Mutating a minibinder against a BadF-type ATPase domain protein

The target is an ATPase BadF/BadG/BcrA/BcrD type domain-containing protein from unclassified Candidatus Epulonipiscium.

Target sequence: MEYVIGIDGGGTKTQVTLCTLNKDIIGGAISGPSNIFSIGVEVTRQSIVQAINESVIEKGYKLEDCKAICIGVASGSWKSVQDAITNIIIYDIGYNGKLIITNDAETALMAGTGGKEGILLIAGTGSICYGINDKGKNCRVGGWGHVFDDEGSAYYISTKILSAVLKAFDGRGAQTKLTQLVLDYYKFDNERDIVAQIYKPHVKKQHVAALAKLIEQAYNENDAIAINIIDDVVDKLFISVDTAIKKLLFSEKVIDVIINGSVIVKNKAIKLNFSNKLKEKYPLINIKPLEKDAAYGATLIAINALKNLNNV

Starting binder: SEVRREVQDLIAENVLDDGNQQEKKNMLKFFKDQIKLTDEQLDKLGDLIDAIIAGNQLALFGFDFSFLD

Predicted complex (target, then binder):
């Protein structure tokens, strides 16, 4: 039986999905992390080999029947990373067929669109907008990191919350319900302690980003500062998608905008207001949450690559 | 050079945001094994990555990568 393999090489887990050429899922497995830079090449190799053994060899599938493999990994667009992964696939797994190595944004986009052109907006701890059209042109909007960018992310929201709380404290800004919410979150009695907490050496991006969930309670209680922050986030996320639509020439097309990440998927006000703003300008766009995993998206890339070979 | 751009962008993508000493080790080993950088080149990149980890993220943008050419 002919099939393809899709691999999502993530920072916490590696997921393998097997599909027939008709897009029917027939198997898979999950193993350890596979980010070369967080855990190293050796652990990455072990994770990929284990996931293939469990999903393919141990299930009685033959590698010779696999028509293509696609793997998405962090920094997978760079040749050095592609070469490192290729070495694993060829020498540790023994697969010599069609191999596609790409980044995790492309696999997620393909999972959401079902292998078609479209746009992916991620708004979680960080934010990024990625798109690809049917001519193979791609674009990336935002995602330059929290120091300079990631506008509309959880980290972005959290910095706006902290700024508003401190401005209210020193008299530059209006009083806000966010002050007590932040104080309660940390179990502090004084706003000065918030500054000391944020600058502690062990406080990472995700620890700051965790404050973003406080915005929803303040918003639902009609806090004017929380409303302004959510309006700003919607505008930033809209600008990112609007930019990608223009670059890819999607203005007059029926296309999917795939959304992922807690900020855009789980915050009802942000999701609704973003969706309304986007559809007002682009009525032909379909906004959908990402519901399929990136390993499935990688299988669709593999299938598309086989179709392109047959069309030449 | 393509090596210069790739090294600079890999550091930006993987270390600039909340990088740590384990990621430094993994990245320098990757540069040595996969990109074939010399020990002298790795020492210079190690100093840059240490500065970034210590909180000087702007060091990346002022760093002269021409020794990779």
């Amino acid at each position: 039986m002919e099939y393809v393999i899709g691999i999502d090489g993530g920072g916490t887990k590696t997921q393998v999905t097997l599909c027939t050429l008709n897009k029917d899922i027939i198997g898979g497995a999950i193993s350890g992390p596979s980010n070369i830079f967080s855990i190293g090449v050796e652990v990455t190799r072990q994770s990929i080999v284990q996931a293939i053994n469990e999903s393919v060899i141990e299930k009685g599938y033959k590698l010779e029947d696999c028509k293509a493999i696609c793997i998405g990994v962090a920094s997978g667009s760079w040749k050095s990373v592609q070469d490192a992964i290729t070495n694993i696939i060829i020498y540790d797994i023994g697969y010599n067929g069609k191999l596609i190595i790409t980044n995790d944004a492309e696999t997620a986009l393909m999972a959401g669109t079902g292998g078609k052109e479209g746009i992916l907006l991620i708004a979680g701890t960080g934010s990024i907008c990625y798109g690809i059209n049917d001519k193979g042109k791609n674009c990336r909007v935002g995602g330059w990191g929290h120091v300079f960018d990631d506008e509309g992310s959880a980290y972005y929201i959290s910095t706006k919350i902290l700024s508003a709380v401190l401005k209210a404290f020193d008299g530059r800004g209006a009083q806000t319900k966010l002050t007590q919410l932040v104080l309660d979150y940390y179990k502090f009695d004084n706003e000065r302690d918030i500054v000391a907490q944020i600058y502690k050496p062990h406080v990472k991006k995700q620890h700051v980003a965790a404050l973003a969930k406080l915005i929803e309670q303040a918003y639902n209680e009609n806090d004017a500062i929380a409303i302004n922050i959510i309006d700003d986030v919607v505008d930033k996320l809209f600008i990112s998608v609007d930019t990608a639509i223009k670059k890819l020439l999607f203005s007059e097309k029926v296309i999917d905008v795939i959304i992922n990440g807690s900020v855009i998927v789980k915050n009802k006000a942000i999701k609704l207001n973003f969706s309304n703003k986007l559809k007002e300008k682009y009525p032909l766009i379909n906004i959908k949450p990402l519901e399929k995993d990136a390993a499935y998206g990688a299988t669709l890339i593999a299938i598309n690559a086989l179709k392109n070979l047959n069309n030449v | 050079s393509e090596v210069r751009r790739e090294v600079q962008d890999l550091i930006a993508e993987n270390v600039l945001d909340d990088g740590n000493q384990q990621e430094k080790k993994n990245m320098l080993k990757f540069f040595k094994d996969q990109i074939k950088l010399t020990d002298e080149q790795l020492d210079k990149l190690g100093d840059l990555i240490d500065a970034i980890i210590a909180g000087n993220q702007l060091a990346l943008f002022g760093f002269d990568f021409s020794f990779l050419d």

Every structure and binding outcome here comes from computation, not from experiment.

Suppose the starting binder carries R5->H and Q57->N. Does it become a poorer binder? Yes, it is predicted to be poorer, and both mutations are dropped. Position 5 in helix 1 only grazes target W78, and position 57 in helix 4 only grazes target V147, before and after. These contacts do not explain the loss.

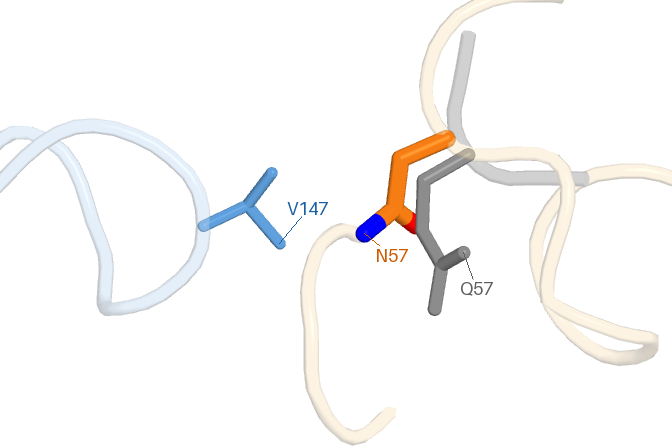
Q57->N beside target V147, with the old side chain gray, the new one orange and the target blue. In every panel, a dashed line is a polar contact in that particular model; the text counts only contacts that most of the models share.

Is the combination R5->E, F30->Q and L58->W affinity-enhancing, affinity-reducing or neutral? It is predicted to be strongly affinity-reducing, so the starting design stays. Binder F30 in helix 2 normally nestles against target I36, F37, V41, S80 and V81, and the mutant cannot be placed reliably on the target. Polar glutamine probably suits this greasy patch badly, though the mutations at the peripheral positions 5 and 58 may contribute.

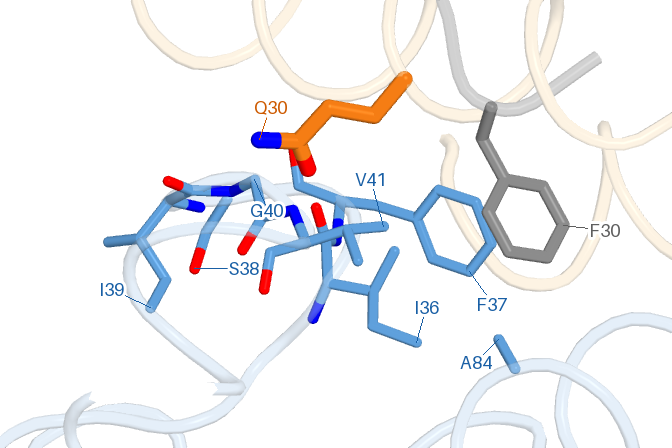
F30->Q, laid onto the earlier design's pose, with target I36, F37, V41 and A84.

Do N14->W and D18->A raise, lower or preserve binding? They lower predicted binding. Binder N14 in helix 1 loses its hydrogen bond to target S75 and its contact with F37, while loop residue D18 loses its hold on target K204 and K205. Neither replacement makes a lasting contact. Binder D17 also loses its bonds to target H146 and K205, suggesting that the disturbance spreads along the loop.

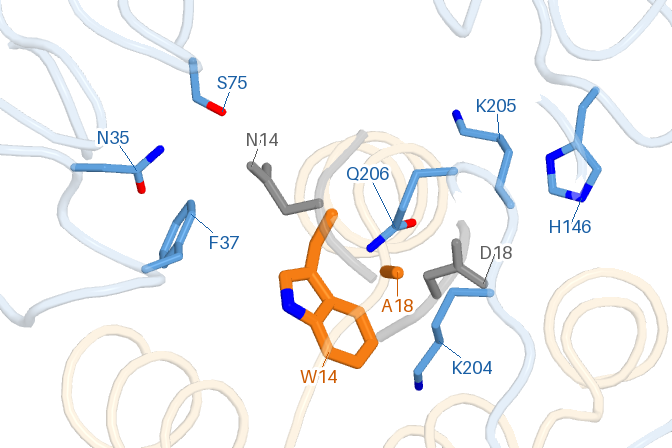
N14->W and D18->A with target F37, S75, K204 and K205.

If E23->I and F67->I are present, is the binder poorer? No, it is predicted to be better, and this mutant becomes the best design so far. Position 23 in helix 2 skims target F37 and S38 with either side chain, and loop position 67 has no stable contact. Isoleucine may be a better neighbour than a charged group for target F37, but the contacts show no clear cause and neither mutation is tested alone.

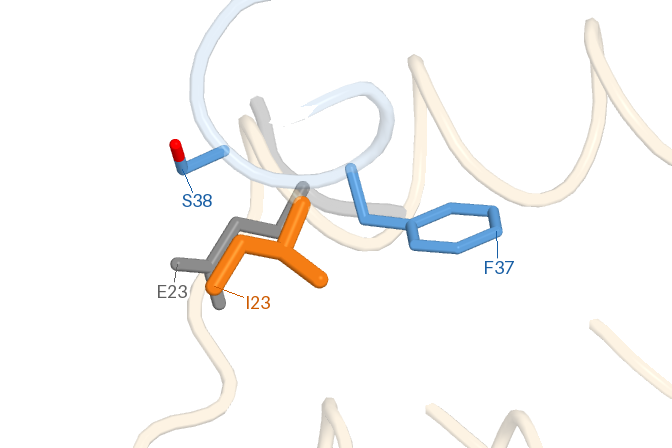
E23->I beside target F37 and S38.

How should D17->T, I23->L and M27->L be classed: enhancing, reducing or neutral? They sharply reduce computed affinity and are discarded. Binder D17 hydrogen-bonds to target H146 and forms a salt bridge with K205, whereas the uncharged threonine hardly reaches that lysine. Both helix 2 leucines rest against target F37, so the lost polar bonds are the likelier cause, although binder F30 also slips off target A84.

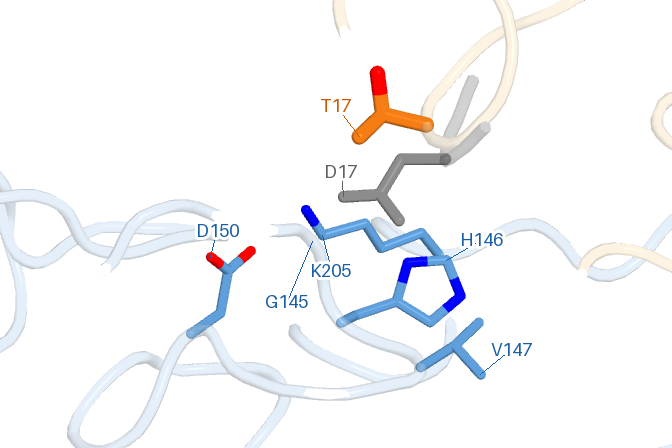
D17->T with target H146, D150 and K205.

Does binding rise, fall or hold with L10->S and D17->T? It falls steeply in the prediction. Binder L10 in helix 1 spans target F37 and W78, but the small serine touches only F37. Threonine lies against target H146 and K205 without aspartate's bonds. Binder E6, E13 and N14 each lose a hydrogen bond too, as though the whole helix sits less well.

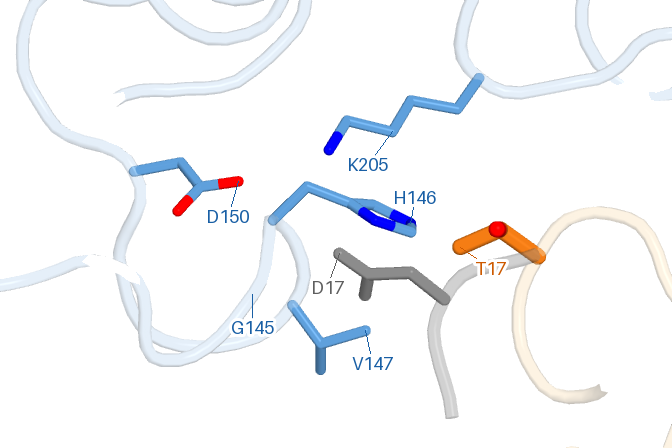
D17->T with target G145, H146, V147, D150 and K205.

Suppose R5->E, D9->E and F61->L are introduced. Does binding suffer? No, it is predicted to improve, and all three join the best design so far. In helix 1, E5 now leans on target W78, which arginine only brushed, and E9 keeps its contact with that ring. In helix 4, L61 still meets target F148. Fuller packing around target W78 may help, but the credit cannot be divided.

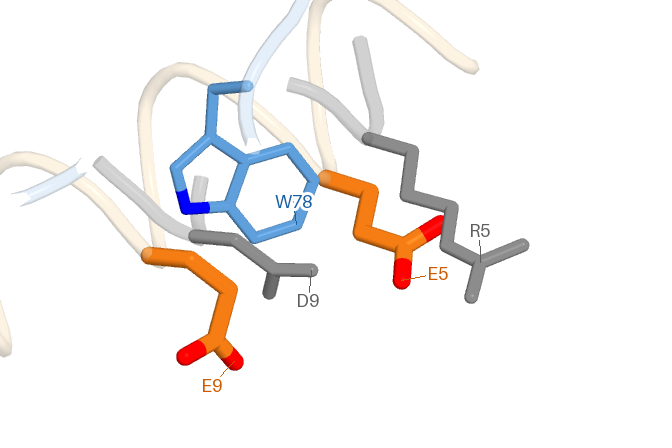
D9->E and R5->E beside target W78.

Are V7->I, E9->D and D17->Q together enhancing, reducing or neutral? They reduce modelled affinity. Binder position 7 makes no persistent contact, and position 9 stays on target W78. Glutamine at 17 hydrogen-bonds to target D150 and K205 and removes the like-charge pairing with D150, but gives up the salt bridge and the bond to target H146. That exchange appears unfavorable.

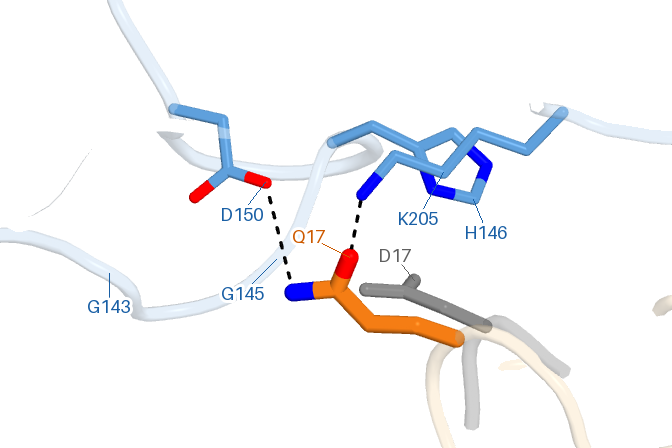
D17->Q with target G145, H146, D150 and K205.

Do E5->V, E6->Y and N26->V raise, lower or preserve binding? They greatly lower predicted binding, leaving no trustworthy bound arrangement. Beforehand, binder E5 touches target W78, E6 hydrogen-bonds to target S80, and N26 in helix 2 bonds to the backbone of target F37 and S38. Valine's side chain cannot hydrogen-bond and tyrosine is much bulkier than glutamate, so two anchors may fail together.

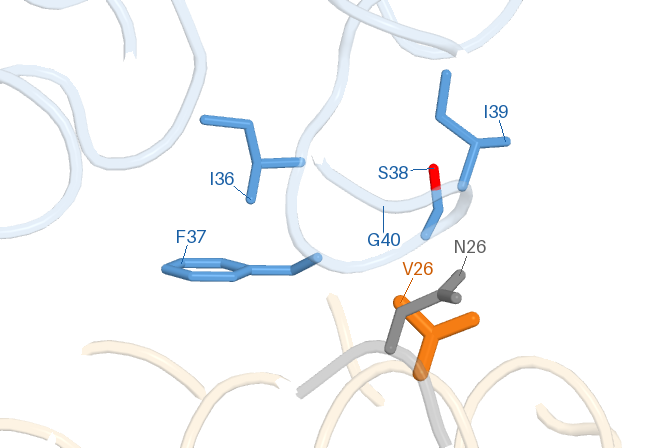
N26->V with target F37, S38 and G40.

With E6->S and D18->E, would the binder be poorer? Yes, it is predicted to be far poorer. Serine keeps a hydrogen bond to target S80 but loses glutamate's backbone bond and its packing against target W78 and S80, probably for lack of reach. Position 18 only skirts target Q206 either way. Binder F30 and Q57 also part from target V41 and V147, respectively.

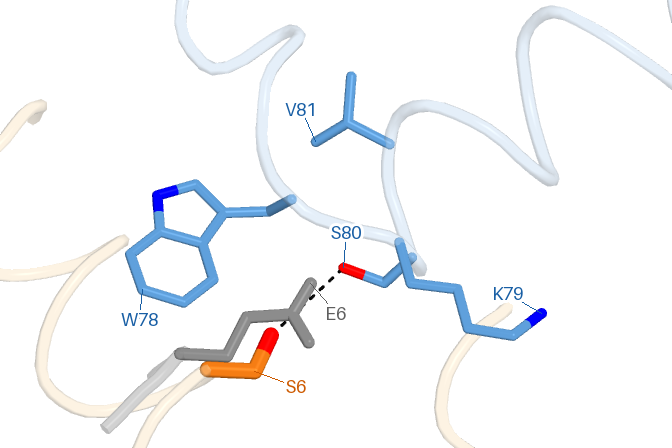
E6->S with target W78, K79, S80 and V81.

Do D17->E and N26->P count as enhancing, reducing or neutral? They are strongly reducing for predicted affinity. Glutamate keeps the salt bridge to target K205 but loses H146, suggesting that charge alone is not enough. Proline retains contact with target F37, loses asparagine's hydrogen bonds and may distort helix 2, where binder I23 and F30 both lose some packing.

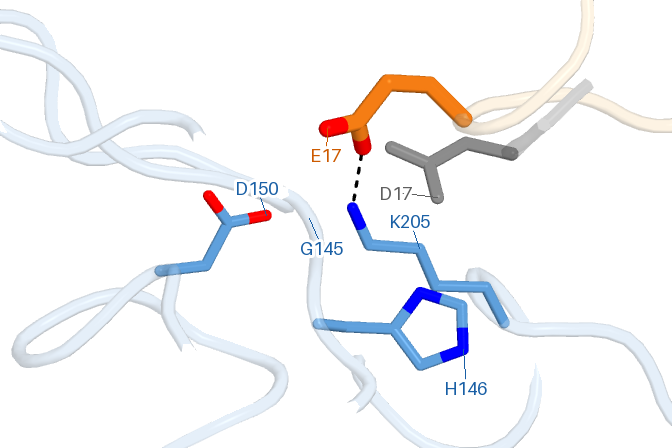
D17->E with target H146, D150 and K205.

What do E13->Q and Q22->S do to binding? They are computed to lower it. Binder E13 in helix 1 hydrogen-bonds to target S75 and W78, while glutamine keeps only S75, perhaps because it has one accepting oxygen instead of two. Position 22 remains at the fringe of target F37 and S38, yet its helix 2 neighbours I23, N26 and F30 shed contacts, so either mutation could matter.

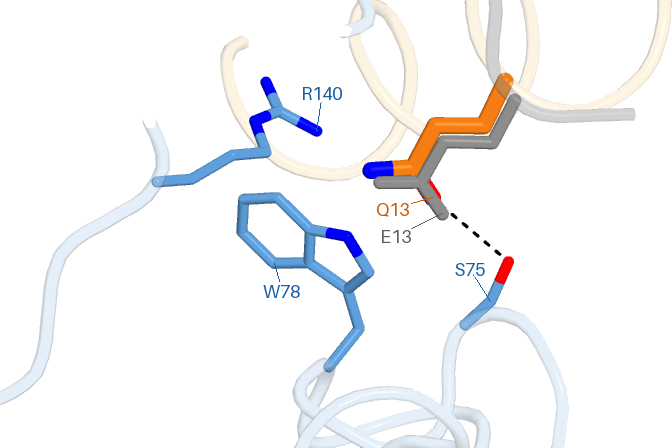
E13->Q with target S75, W78 and R140.

Suppose the binder has E6->D and E13->I. Is it weaker? Yes, it is expected to be much weaker. The shorter aspartate keeps the charge but loses the hydrogen bonds to target S80. Isoleucine sits against target W78 but cannot bond to it or to S75. Binder E5 and Q34 also let go of target W78 and S80, respectively.

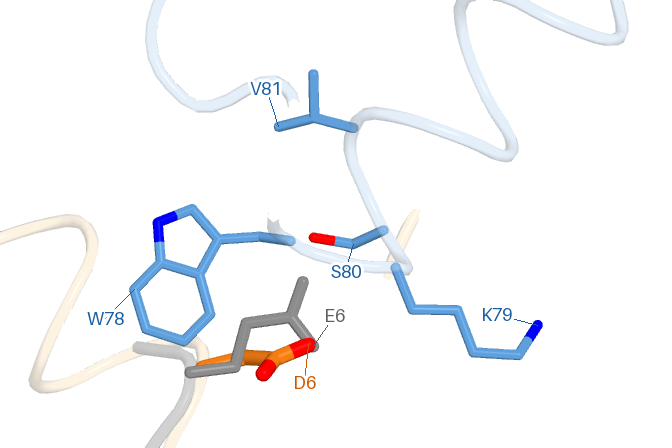
E6->D with target W78, K79, S80 and V81.

Is the pair E5->D and G19->Y enhancing, reducing or neutral? It reduces predicted affinity severely, and no dependable complex emerges. Aspartate may fall short of target W78, which binder E5 reaches. Binder G19 has no settled target contact, but glycine may allow a loop shape that tyrosine resists. Both explanations are tentative.

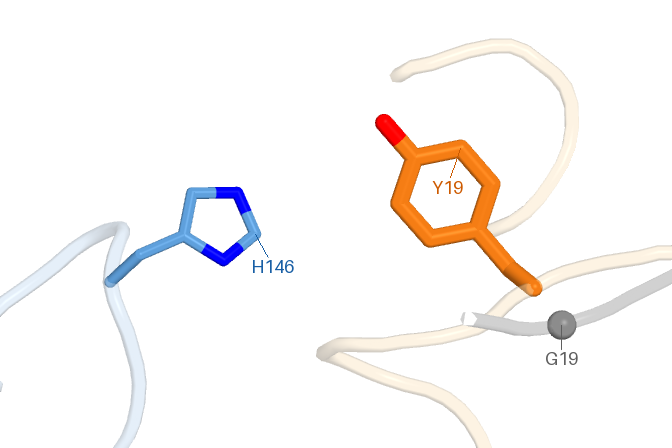
G19->Y near target H146.

Do E6->P, Q22->S and M27->Y raise, lower or preserve binding? They lower it greatly in the model, and the binder's placement becomes uncertain. Proline removes the side chain that bonds to target S80 and may bend helix 1. Tyrosine may crowd target F37, where binder M27 normally fits, while binder Q22 has little contact to lose.

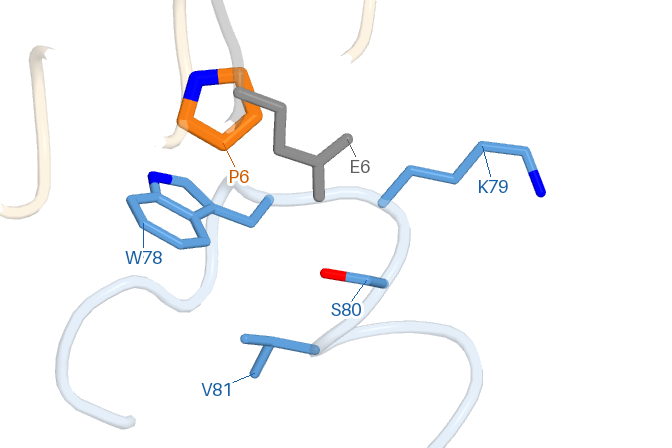
E6->P with target W78, K79, S80 and V81.

Would E13->V, D17->W and M27->F make a poorer binder? Yes, a far poorer one by prediction, with no convincing docked position. The mutant removes the carboxylates that bond to target S75, W78, H146 and K205, and puts a rigid ring beside target F37. Extra hydrophobic surface seems a poor substitute for those bonds.

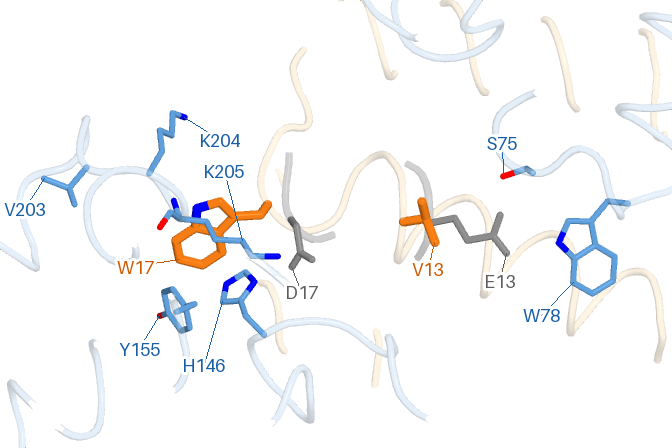
D17->W and E13->V with target S75, W78, H146 and K205.

Are L58->E and L60->Y enhancing, reducing or neutral? They enhance predicted affinity, and both are kept. In helix 4, position 58 gives up its contact with target F148, and position 60 has no regular contact before or after. Binder Q57 now settles against target F148, so the helix may shift a little, though the contacts do not fully explain the gain.

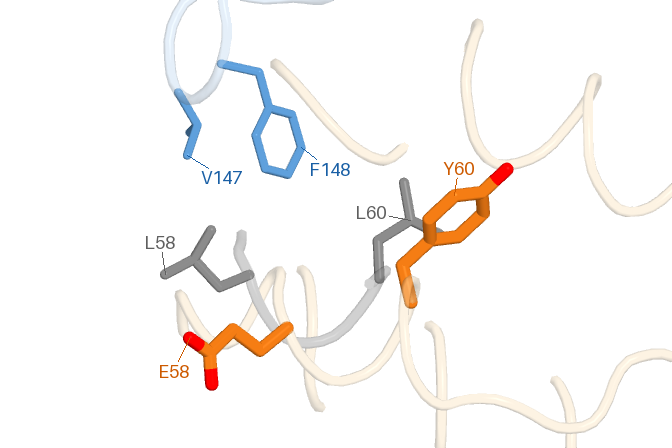
L58->E and L60->Y with target V147 and F148.

The best design overall carries R5->E, D9->E, E23->I, L58->E, L60->Y, F61->L and F67->I. It is predicted to bind far better than the start, with a confidently modelled interface.

Final binder: SEVREEVQELIAENVLDDGNQQIKKNMLKFFKDQIKLTDEQLDKLGDLIDAIIAGNQEAYLGFDFSILD

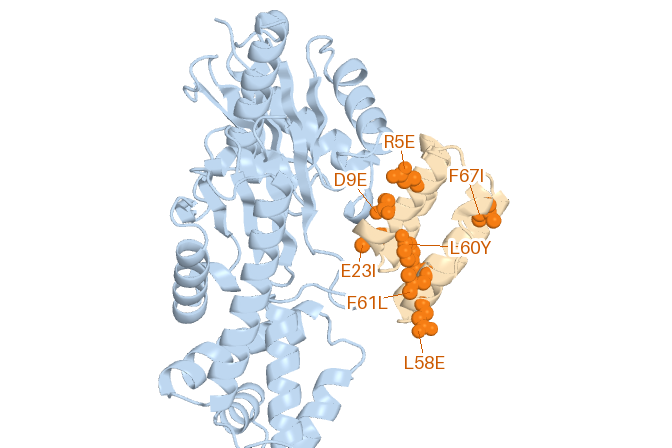
The final complex, with the target pale blue, the binder pale orange and side chains that differ from the start as orange spheres.

What does this target want from a binder? The predictions favor hydrophobic side chains around target F37, supplied by binder L10, I23, M27 and the aromatic F30. They also favor closely fitted polar groups: binder E6 for target S80, E13 for target S75 and W78, N14 for target S75, D17 for target H146 and K205, and N26 for the backbone of target F37 and S38. The predicted gains come at the margins, including those near target W78 and F148, with those polar anchors intact.

The predictions argue against shortening E6, neutralising E13, lengthening or neutralising D17, making L10 or F30 polar, putting proline in the contact helices, or adding bulk at N14 or G19. Because every mutant combines mutations, each of these preferences remains an inference.